Researcher: What surface does this 85-residue minibinder cover on its target, a MarR family transcriptional regulator?

The target sequence is MLHSIGASAVPPPHRPWDPDDSPDFHASRLLLLVAECGSAPGPHIAGRTKLAKLDFFLRYPAFLERAHTELADTLSGQGAFRASMPEEVEAPMIRYRFGPWDPRYRQFLAFLMARGLITITTSHRPERVRLTSGGKRAAGALADMDEFHPIVTRCRAMRDNLAQWSGTDLKNLVYQLFPEEVADLAYHQEIRP

The starting binder is MTKVEELLLEAIELFEKGDNEEELEDTLFEIADEFINTSTEKSKEYEIELKNGDIVTITVYDYDEDILQIVESIYDQMEEYKKRR

In silico complex, binder last:
Amino acid sequence: MLHSIGASAVPPPHRPWDPDDSPDFHASRLLLLVAECGSAPGPHIAGRTKLAKLDFFLRYPAFLERAHTELADTLSGQGAFRASMPEEVEAPMIRYRFGPWDPRYRQFLAFLMARGLITITTSHRPERVRLTSGGKRAAGALADMDEFHPIVTRCRAMRDNLAQWSGTDLKNLVYQLFPEEVADLAYHQEIRP
Amino acid sequence: MTKVEELLLEAIELFEKGDNEEELEDTLFEIADEFINTSTEKSKEYEIELKNGDIVTITVYDYDEDILQIVESIYDQMEEYKKRR
Repeated sequence: MLHSIGASAVPPPHRPWDPDDSPDFHASRLLLLVAECGSAPGPHIAGRTKLAKLDFFLRYPAFLERAHTELADTLSGQGAFRASMPEEVEAPMIRYRFGPWDPRYRQFLAFLMARGLITITTSHRPERVRLTSGGKRAAGALADMDEFHPIVTRCRAMRDNLAQWSGTDLKNLVYQLFPEEVADLAYHQEIRP
Repeated sequence: MTKVEELLLEAIELFEKGDNEEELEDTLFEIADEFINTSTEKSKEYEIELKNGDIVTITVYDYDEDILQIVESIYDQMEEYKKRR
């Protein structure tokens, strides 16, 4: 009865778009971000605010393209990233007091910790989001999936440039390049491409 | 001191210096997480003694785990303390 309809074998792309499955997709994106853009050792990303600013460029490919266009003369050995993928259709980020944010980051990070894919270390400040060995294996498996290829591509485009910047420098870049889209928005307004 | 109290002291010190907004923001989110993870109360009042001897009272509310409201509430209370000084 429950399996009498072929629709019960839901296509993989549909599952990531289901509102009830959205935290899993967002958590997977963050895992890939730490895996591809994090600093050795681990890899890790130091500070949630830096994580959020990198995730902003990851979630808004048109903005990443604009940033890379503005930075083209300083980008080593390559042209600027060109957006060719549909933007993520998950809930947009908001303009928060300290820049772009997603109020669900606590949920996404808790999801990853509960599965043993990251640890959050506090021996130094700011706290560091670090991949475990299980997290590295999971990130590798995700990177081989078609639905995550656009995310991995964007992560790798940032790896040797924006990912090396401080969260403060990333925030300042966002405000410089996106005054109407971000800087001038009232707090808690949704950021639109 | 409890971990929440240690982080609150650090947040107040960062706020008063005013020269590292990124570290302040990260600290505020850590306070919110620690409070949600360890408190059995919907709110708790903390008295934080500064190095100059001042006592700053901060009440942390959990806002049903709305982390941004928790962070904003703490930030606004630090601003209120600064205005009264």

Modeller: It covers loops and short stretches of helix bearing the target's basic Arg48, Arg97, Arg106, Arg125 and Lys171 and aromatic Tyr96, Phe98 and Trp101, mainly using its second and third helices. All structures and outcomes here are computed predictions, not measurements.

Researcher: Compare each trial with the incumbent, the best binder so far. Is p.Ile36Val going to bind worse?

Modeller: No, about equally, as predicted. The smaller valine in helix 2 still rests against target Arg106, so the extra carbon seems dispensable. The incumbent stays.

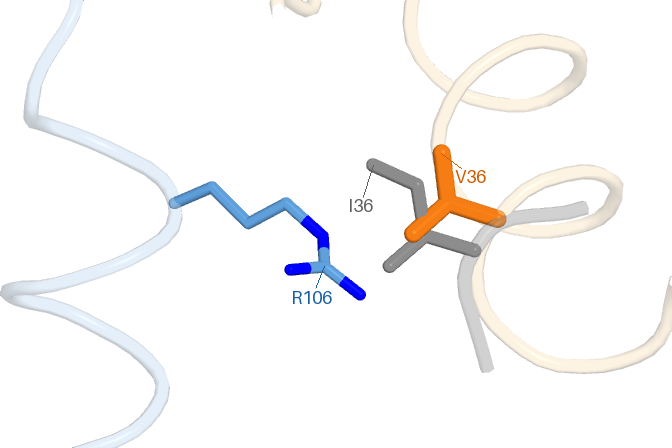
The p.Ile36Val replacement beside target Arg106, with the old side chain gray, the new orange and target residues blue. Here and below, any dashes link polar atoms that lie close in one sampled model; the text goes by what most predictions agree on, which may be fewer bonds.

Researcher: Up, down or flat: how does p.Asp33Arg affect binding?

Modeller: Sharply down, in the prediction. This helix 2 aspartate forms salt bridges with target Arg48 and Arg106. Arginine would probably repel both, though the variant cannot be placed reliably.

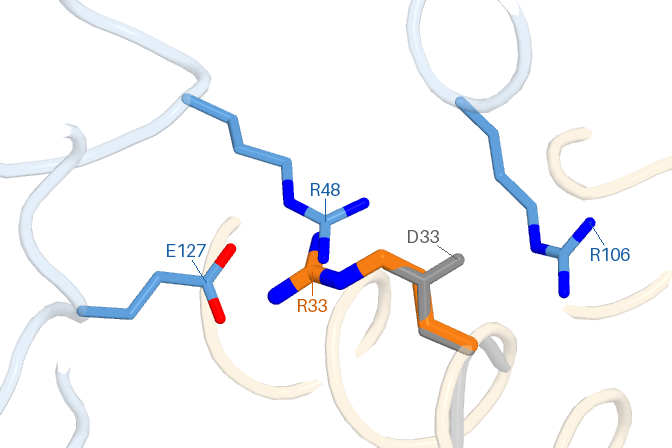
The p.Asp33Arg variant overlaid on the earlier pose, with target Arg48, Arg106 and Glu127.

Researcher: Is the effect of p.Leu68Phe on affinity positive, negative or null?

Modeller: Null, as modelled. In helix 3, phenylalanine keeps leucine's contacts with target Tyr96, Trp101 and Pro103 and adds Ile94, but the extra bulk brings no evident benefit.

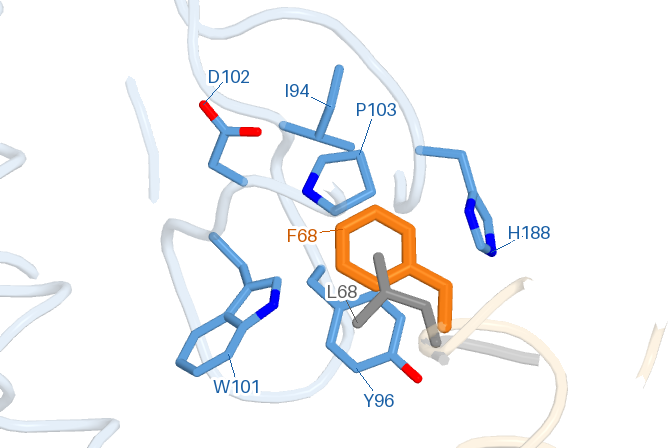
The p.Leu68Phe replacement among target Ile94, Tyr96, Trp101 and Pro103.

Researcher: Rank p.Glu25Met, p.Asp26Asn and p.Ile67Glu together against the incumbent: which binds more strongly?

Modeller: The variant is predicted stronger and becomes the incumbent. In helix 3, Glu67 adds salt bridges to target Arg48 and Arg106, which isoleucine cannot make. In helix 2, Met25 keeps target Phe98 but leaves Thr49, while Asn26 gives up hydrogen bonds to target Arg48 and Thr49 and lies against Arg125 and Pro126. The binder also shifts, and no single replacement can take the credit.

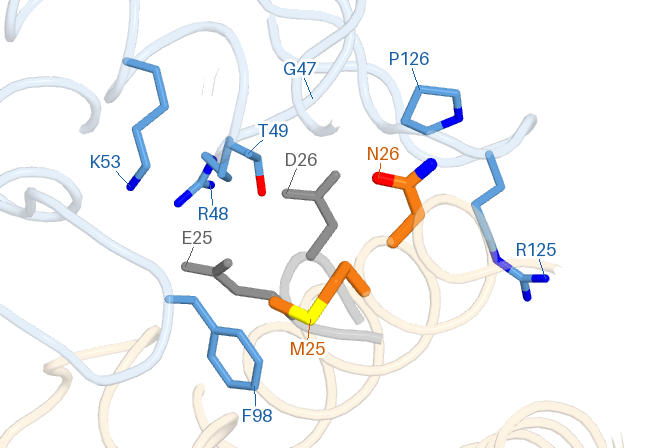
The p.Asp26Asn and p.Glu25Met replacements near target Thr49, Phe98, Arg125 and Pro126.

Researcher: Is p.Phe29Ile going to bind worse?

Modeller: No, it is predicted to bind better, and is kept. Both side chains touch target Arg48 and Trp101 from helix 2. The smaller one may let the binder settle differently: it moves, pairing its Lys3 with target Glu127 and its Glu22 with target Lys53.

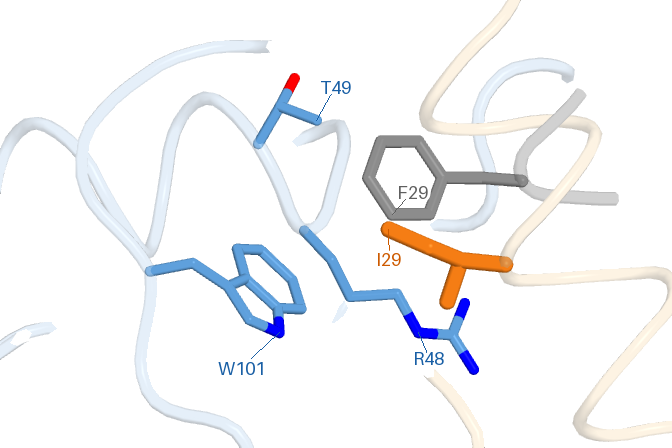
The p.Phe29Ile replacement near target Arg48, Thr49 and Trp101.

Researcher: Up, down or flat for p.Glu22Asp, p.Met25Glu and p.Asn37Ala together?

Modeller: Predicted binding goes far down. The shorter Asp22 loses target Lys53 and Lys171, although Glu25 picks up that Lys53. Ala37 cannot keep asparagine's hydrogen bond to target Arg106. Any of these helix 2 changes could contribute.

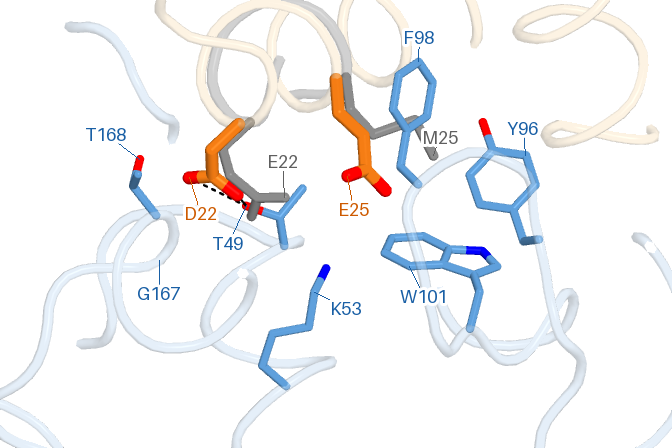
The p.Glu22Asp and p.Met25Glu replacements near target Thr49, Lys53, Phe98 and Thr168.

Researcher: Is p.Met25Glu with p.Gln69Lys positive, negative or null for affinity?

Modeller: Negative, as computed. Glu25 retains target Phe98 and pairs with Lys171, while binder Lys3 and Glu22 lose salt bridges. Position 69, in helix 3, makes no lasting contact before or after.

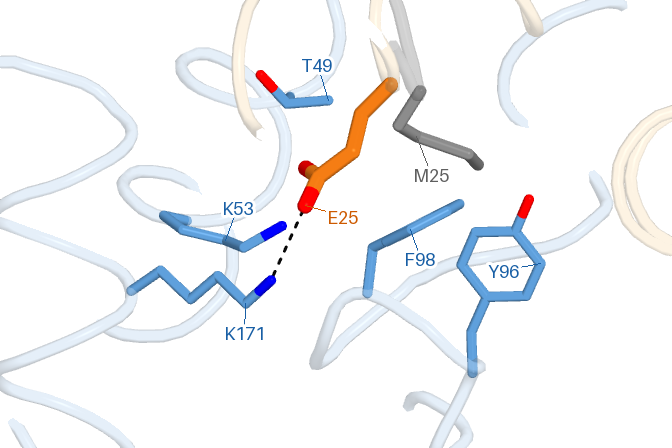
The p.Met25Glu replacement near target Thr49, Phe98 and Lys171.

Researcher: Which binds more strongly, p.Met25Glu with p.Leu68Gln or the incumbent?

Modeller: Neither; they are predicted equivalent, so the incumbent stays. Glu25 adds a salt bridge to target Lys53. Gln68, though polar, lies against target Tyr96 and Trp101 as leucine does.

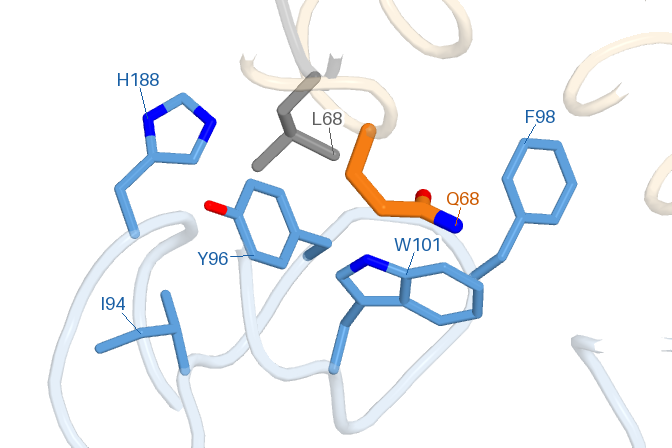
The p.Leu68Gln replacement near target Tyr96 and Trp101.

Researcher: Is p.Met25Glu alone going to bind worse?

Modeller: Yes, worse, by prediction. Glutamate keeps target Phe98 and gains salt bridges to Lys53 and Lys171, but binder Glu22 loses target Lys53, and binder Lys3 loses target Glu127. New charge pairs may simply displace existing ones. By comparison, Gln68 appears to offset this cost in the previous trial.

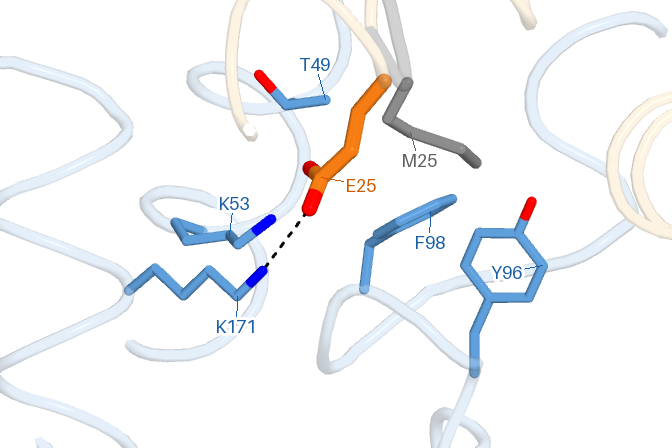
The p.Met25Glu replacement near target Lys53, Phe98 and Lys171.

Researcher: Up, down or flat for p.Glu30Phe with p.Asn37Arg?

Modeller: Down, as modelled. In helix 2, Glu30 pairs with target Arg125 and hydrogen-bonds to the Glu127 backbone; phenylalanine only touches target Thr122. Arg37 loses the hydrogen bond to target Arg106. Either loss of polar contacts could matter.

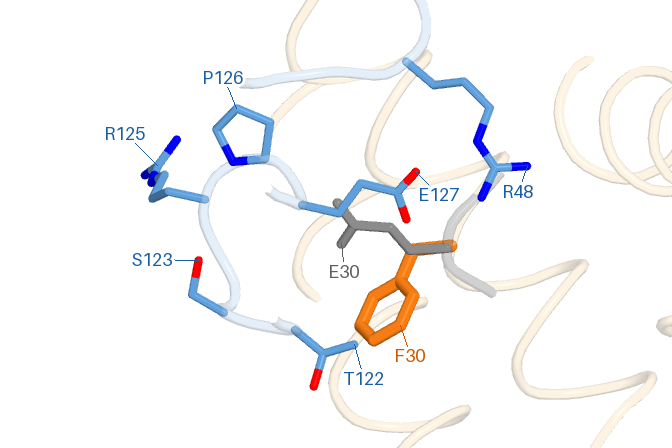
The p.Glu30Phe replacement near target Thr122, Arg125 and Glu127.

Researcher: Is the effect of p.Glu23Leu positive, negative or null?

Modeller: Positive for predicted affinity, and it is carried forward. This helix 2 glutamate only grazes target Arg125, whereas leucine nestles against Arg125 and Pro126. Proline's ring and arginine's hydrocarbon stem plausibly suit a nonpolar partner, despite the nearby charge.

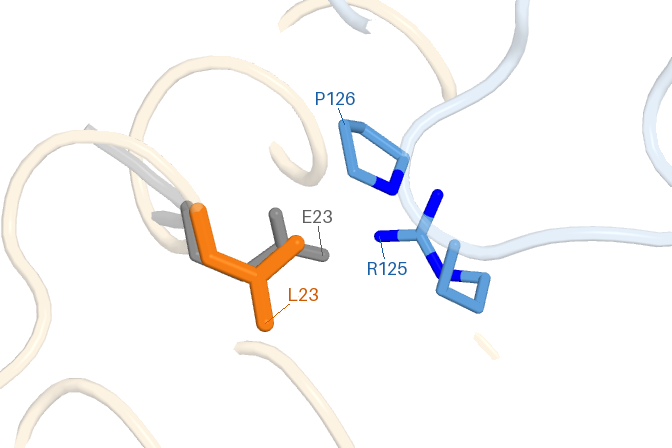
The p.Glu23Leu replacement beside target Arg125 and Pro126.

Researcher: How do p.Glu21Gln, p.Leu68Ser and p.Tyr75Leu together rank against the incumbent?

Modeller: The incumbent is predicted far stronger. Its Glu21 pairs with target Lys171, its Leu68 covers target Tyr96, Trp101 and Pro103, and its Tyr75, in helix 3, meets target Arg97 and Phe98. Removing a charge and shrinking two side chains may undo these contacts, but the variant's placement is uncertain.

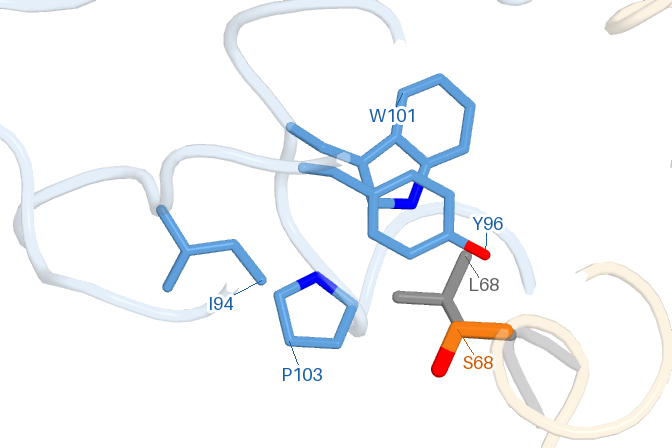
The p.Leu68Ser replacement overlaid on the earlier pose, with target Tyr96, Trp101 and Pro103.

Researcher: Is p.Asn20Gly with p.Tyr75Pro going to bind worse?

Modeller: Yes, much worse, the prediction says, with no dependable bound arrangement. Binder Asn20, in a loop, hardly reaches target Thr168. Proline removes the ring facing target Arg97 and Phe98 and may disrupt helix 3, making it the likelier, though unproven, cause.

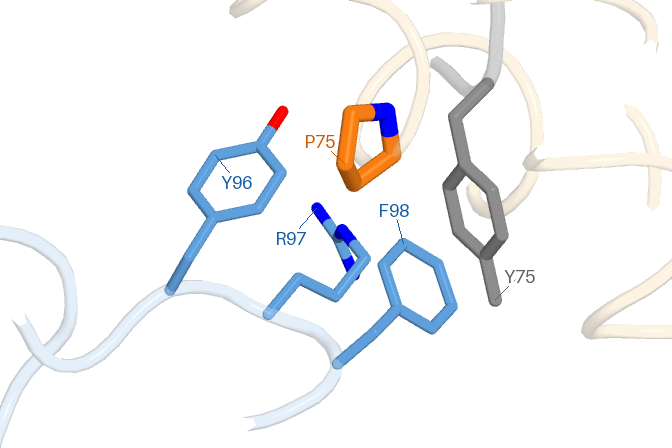
The p.Tyr75Pro replacement overlaid on the earlier pose, with target Tyr96, Arg97 and Phe98.

Researcher: Up, down or flat for p.Glu22Tyr, p.Glu30Arg and p.Tyr75His together?

Modeller: Steeply down, as computed. The binder loses acids that pair with target Lys53 and Arg125, and offers target Arg97 and Phe98 a smaller ring. Poorer charge matching is plausible, but the new contacts cannot be assigned.

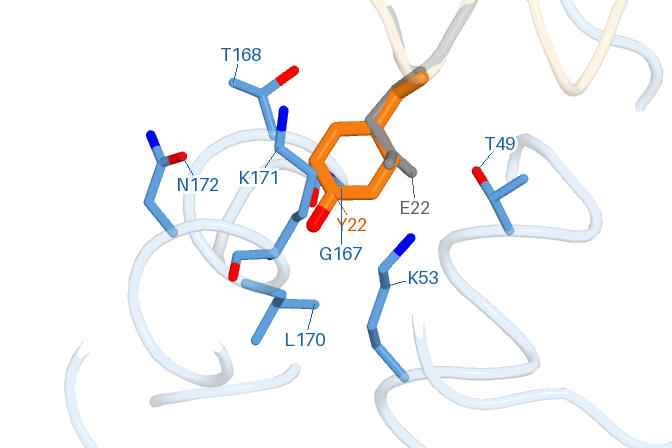
The p.Glu22Tyr replacement overlaid on the earlier pose, with target Thr49, Lys53, Thr168 and Lys171.

Researcher: Is p.Glu65Gly positive, negative or null?

Modeller: Null for expected affinity. This loop glutamate only brushes target Arg106 in the incumbent, so glycine, with no stable contact, seems to forfeit little.

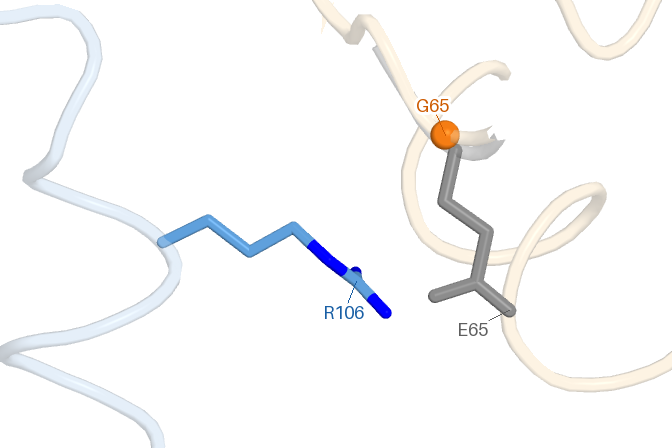
The p.Glu65Gly replacement near target Arg106.

Researcher: Which binds more strongly, p.Glu65Arg or the incumbent?

Modeller: Neither, by prediction. Arginine brings a like charge near target Arg106, and binder Glu22 loses touch with target Lys171. The loop position is perhaps too peripheral for its charge to matter.

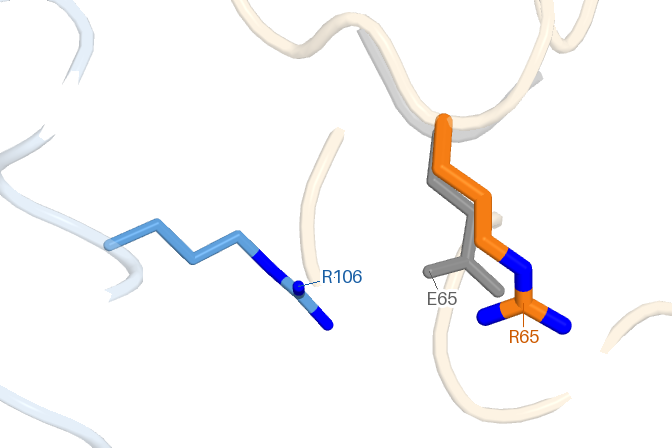
The p.Glu65Arg replacement near target Arg106.

Researcher: On this incumbent, is p.Met25Glu with p.Leu68Gln going to bind worse?

Modeller: No, better, as predicted, and both are kept. Glu25 holds target Phe98 and adds a salt bridge to Lys171. Binder Glu22 trades target Thr49 and Lys53 for hydrogen bonds to Gly167 and Thr168. Gln68 stays against target Tyr96 and Trp101, losing Pro103 and a backbone hydrogen bond. The same pair is neutral without binder Leu23, so context appears to matter, though the contacts do not clearly show why.

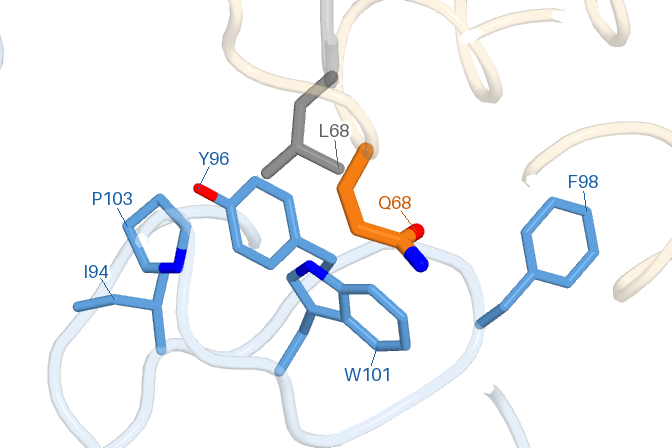
The p.Leu68Gln replacement near target Tyr96, Trp101 and Pro103.

Researcher: Up, down or flat for p.Glu79Arg?

Modeller: Flat, as modelled, so the incumbent stays. A salt bridge from helix 3 to target Arg97 gives way to neighbouring like charges. The contacts do not explain this tolerance.

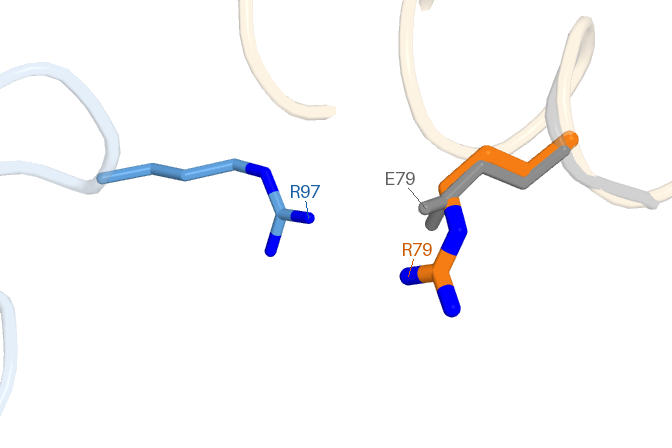
The p.Glu79Arg replacement near target Arg97.

Researcher: Which design is best overall?

Modeller: The one carrying p.Glu23Leu, p.Asp26Asn, p.Phe29Ile, p.Ile67Glu and p.Leu68Gln, with position 25 back at glutamate. It is predicted to bind far better than the start, with a confidently modelled interface.

Its sequence is MTKVEELLLEAIELFEKGDNEELLENTLIEIADEFINTSTEKSKEYEIELKNGDIVTITVYDYDEDEQQIVESIYDQMEEYKKRR

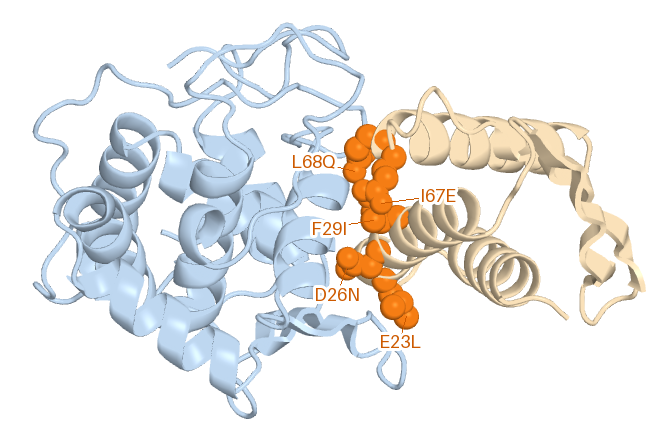
The whole final complex, with the target pale blue, the binder pale orange and side chains differing from the start as orange spheres.

Researcher: What does this target want from a binder?

Modeller: The predictions favor acids facing its basic residues: binder Asp33 at target Arg48 and Arg106, and probably binder Glu30 at target Arg125. They also favor aliphatic packing, with Leu23 on target Arg125 and Pro126 and Ile29 on target Arg48 and Trp101, each supported by a single replacement.

Combined replacements suggest, less firmly, keeping binder Glu22 near target Gly167 and Thr168, Asn37 bonded to target Arg106, and aromatic Tyr75 on target Arg97 and Phe98. Binder position 68 accepts leucine, phenylalanine or glutamine against the target's aromatic rings, while Glu25 beats methionine only alongside Gln68 and Leu23. Binder positions 65 and 79 tolerate charge reversal.

The predictions argue against arginine at binder position 33 and, more tentatively, against proline within helix 3 or stripping several polar contacts at once.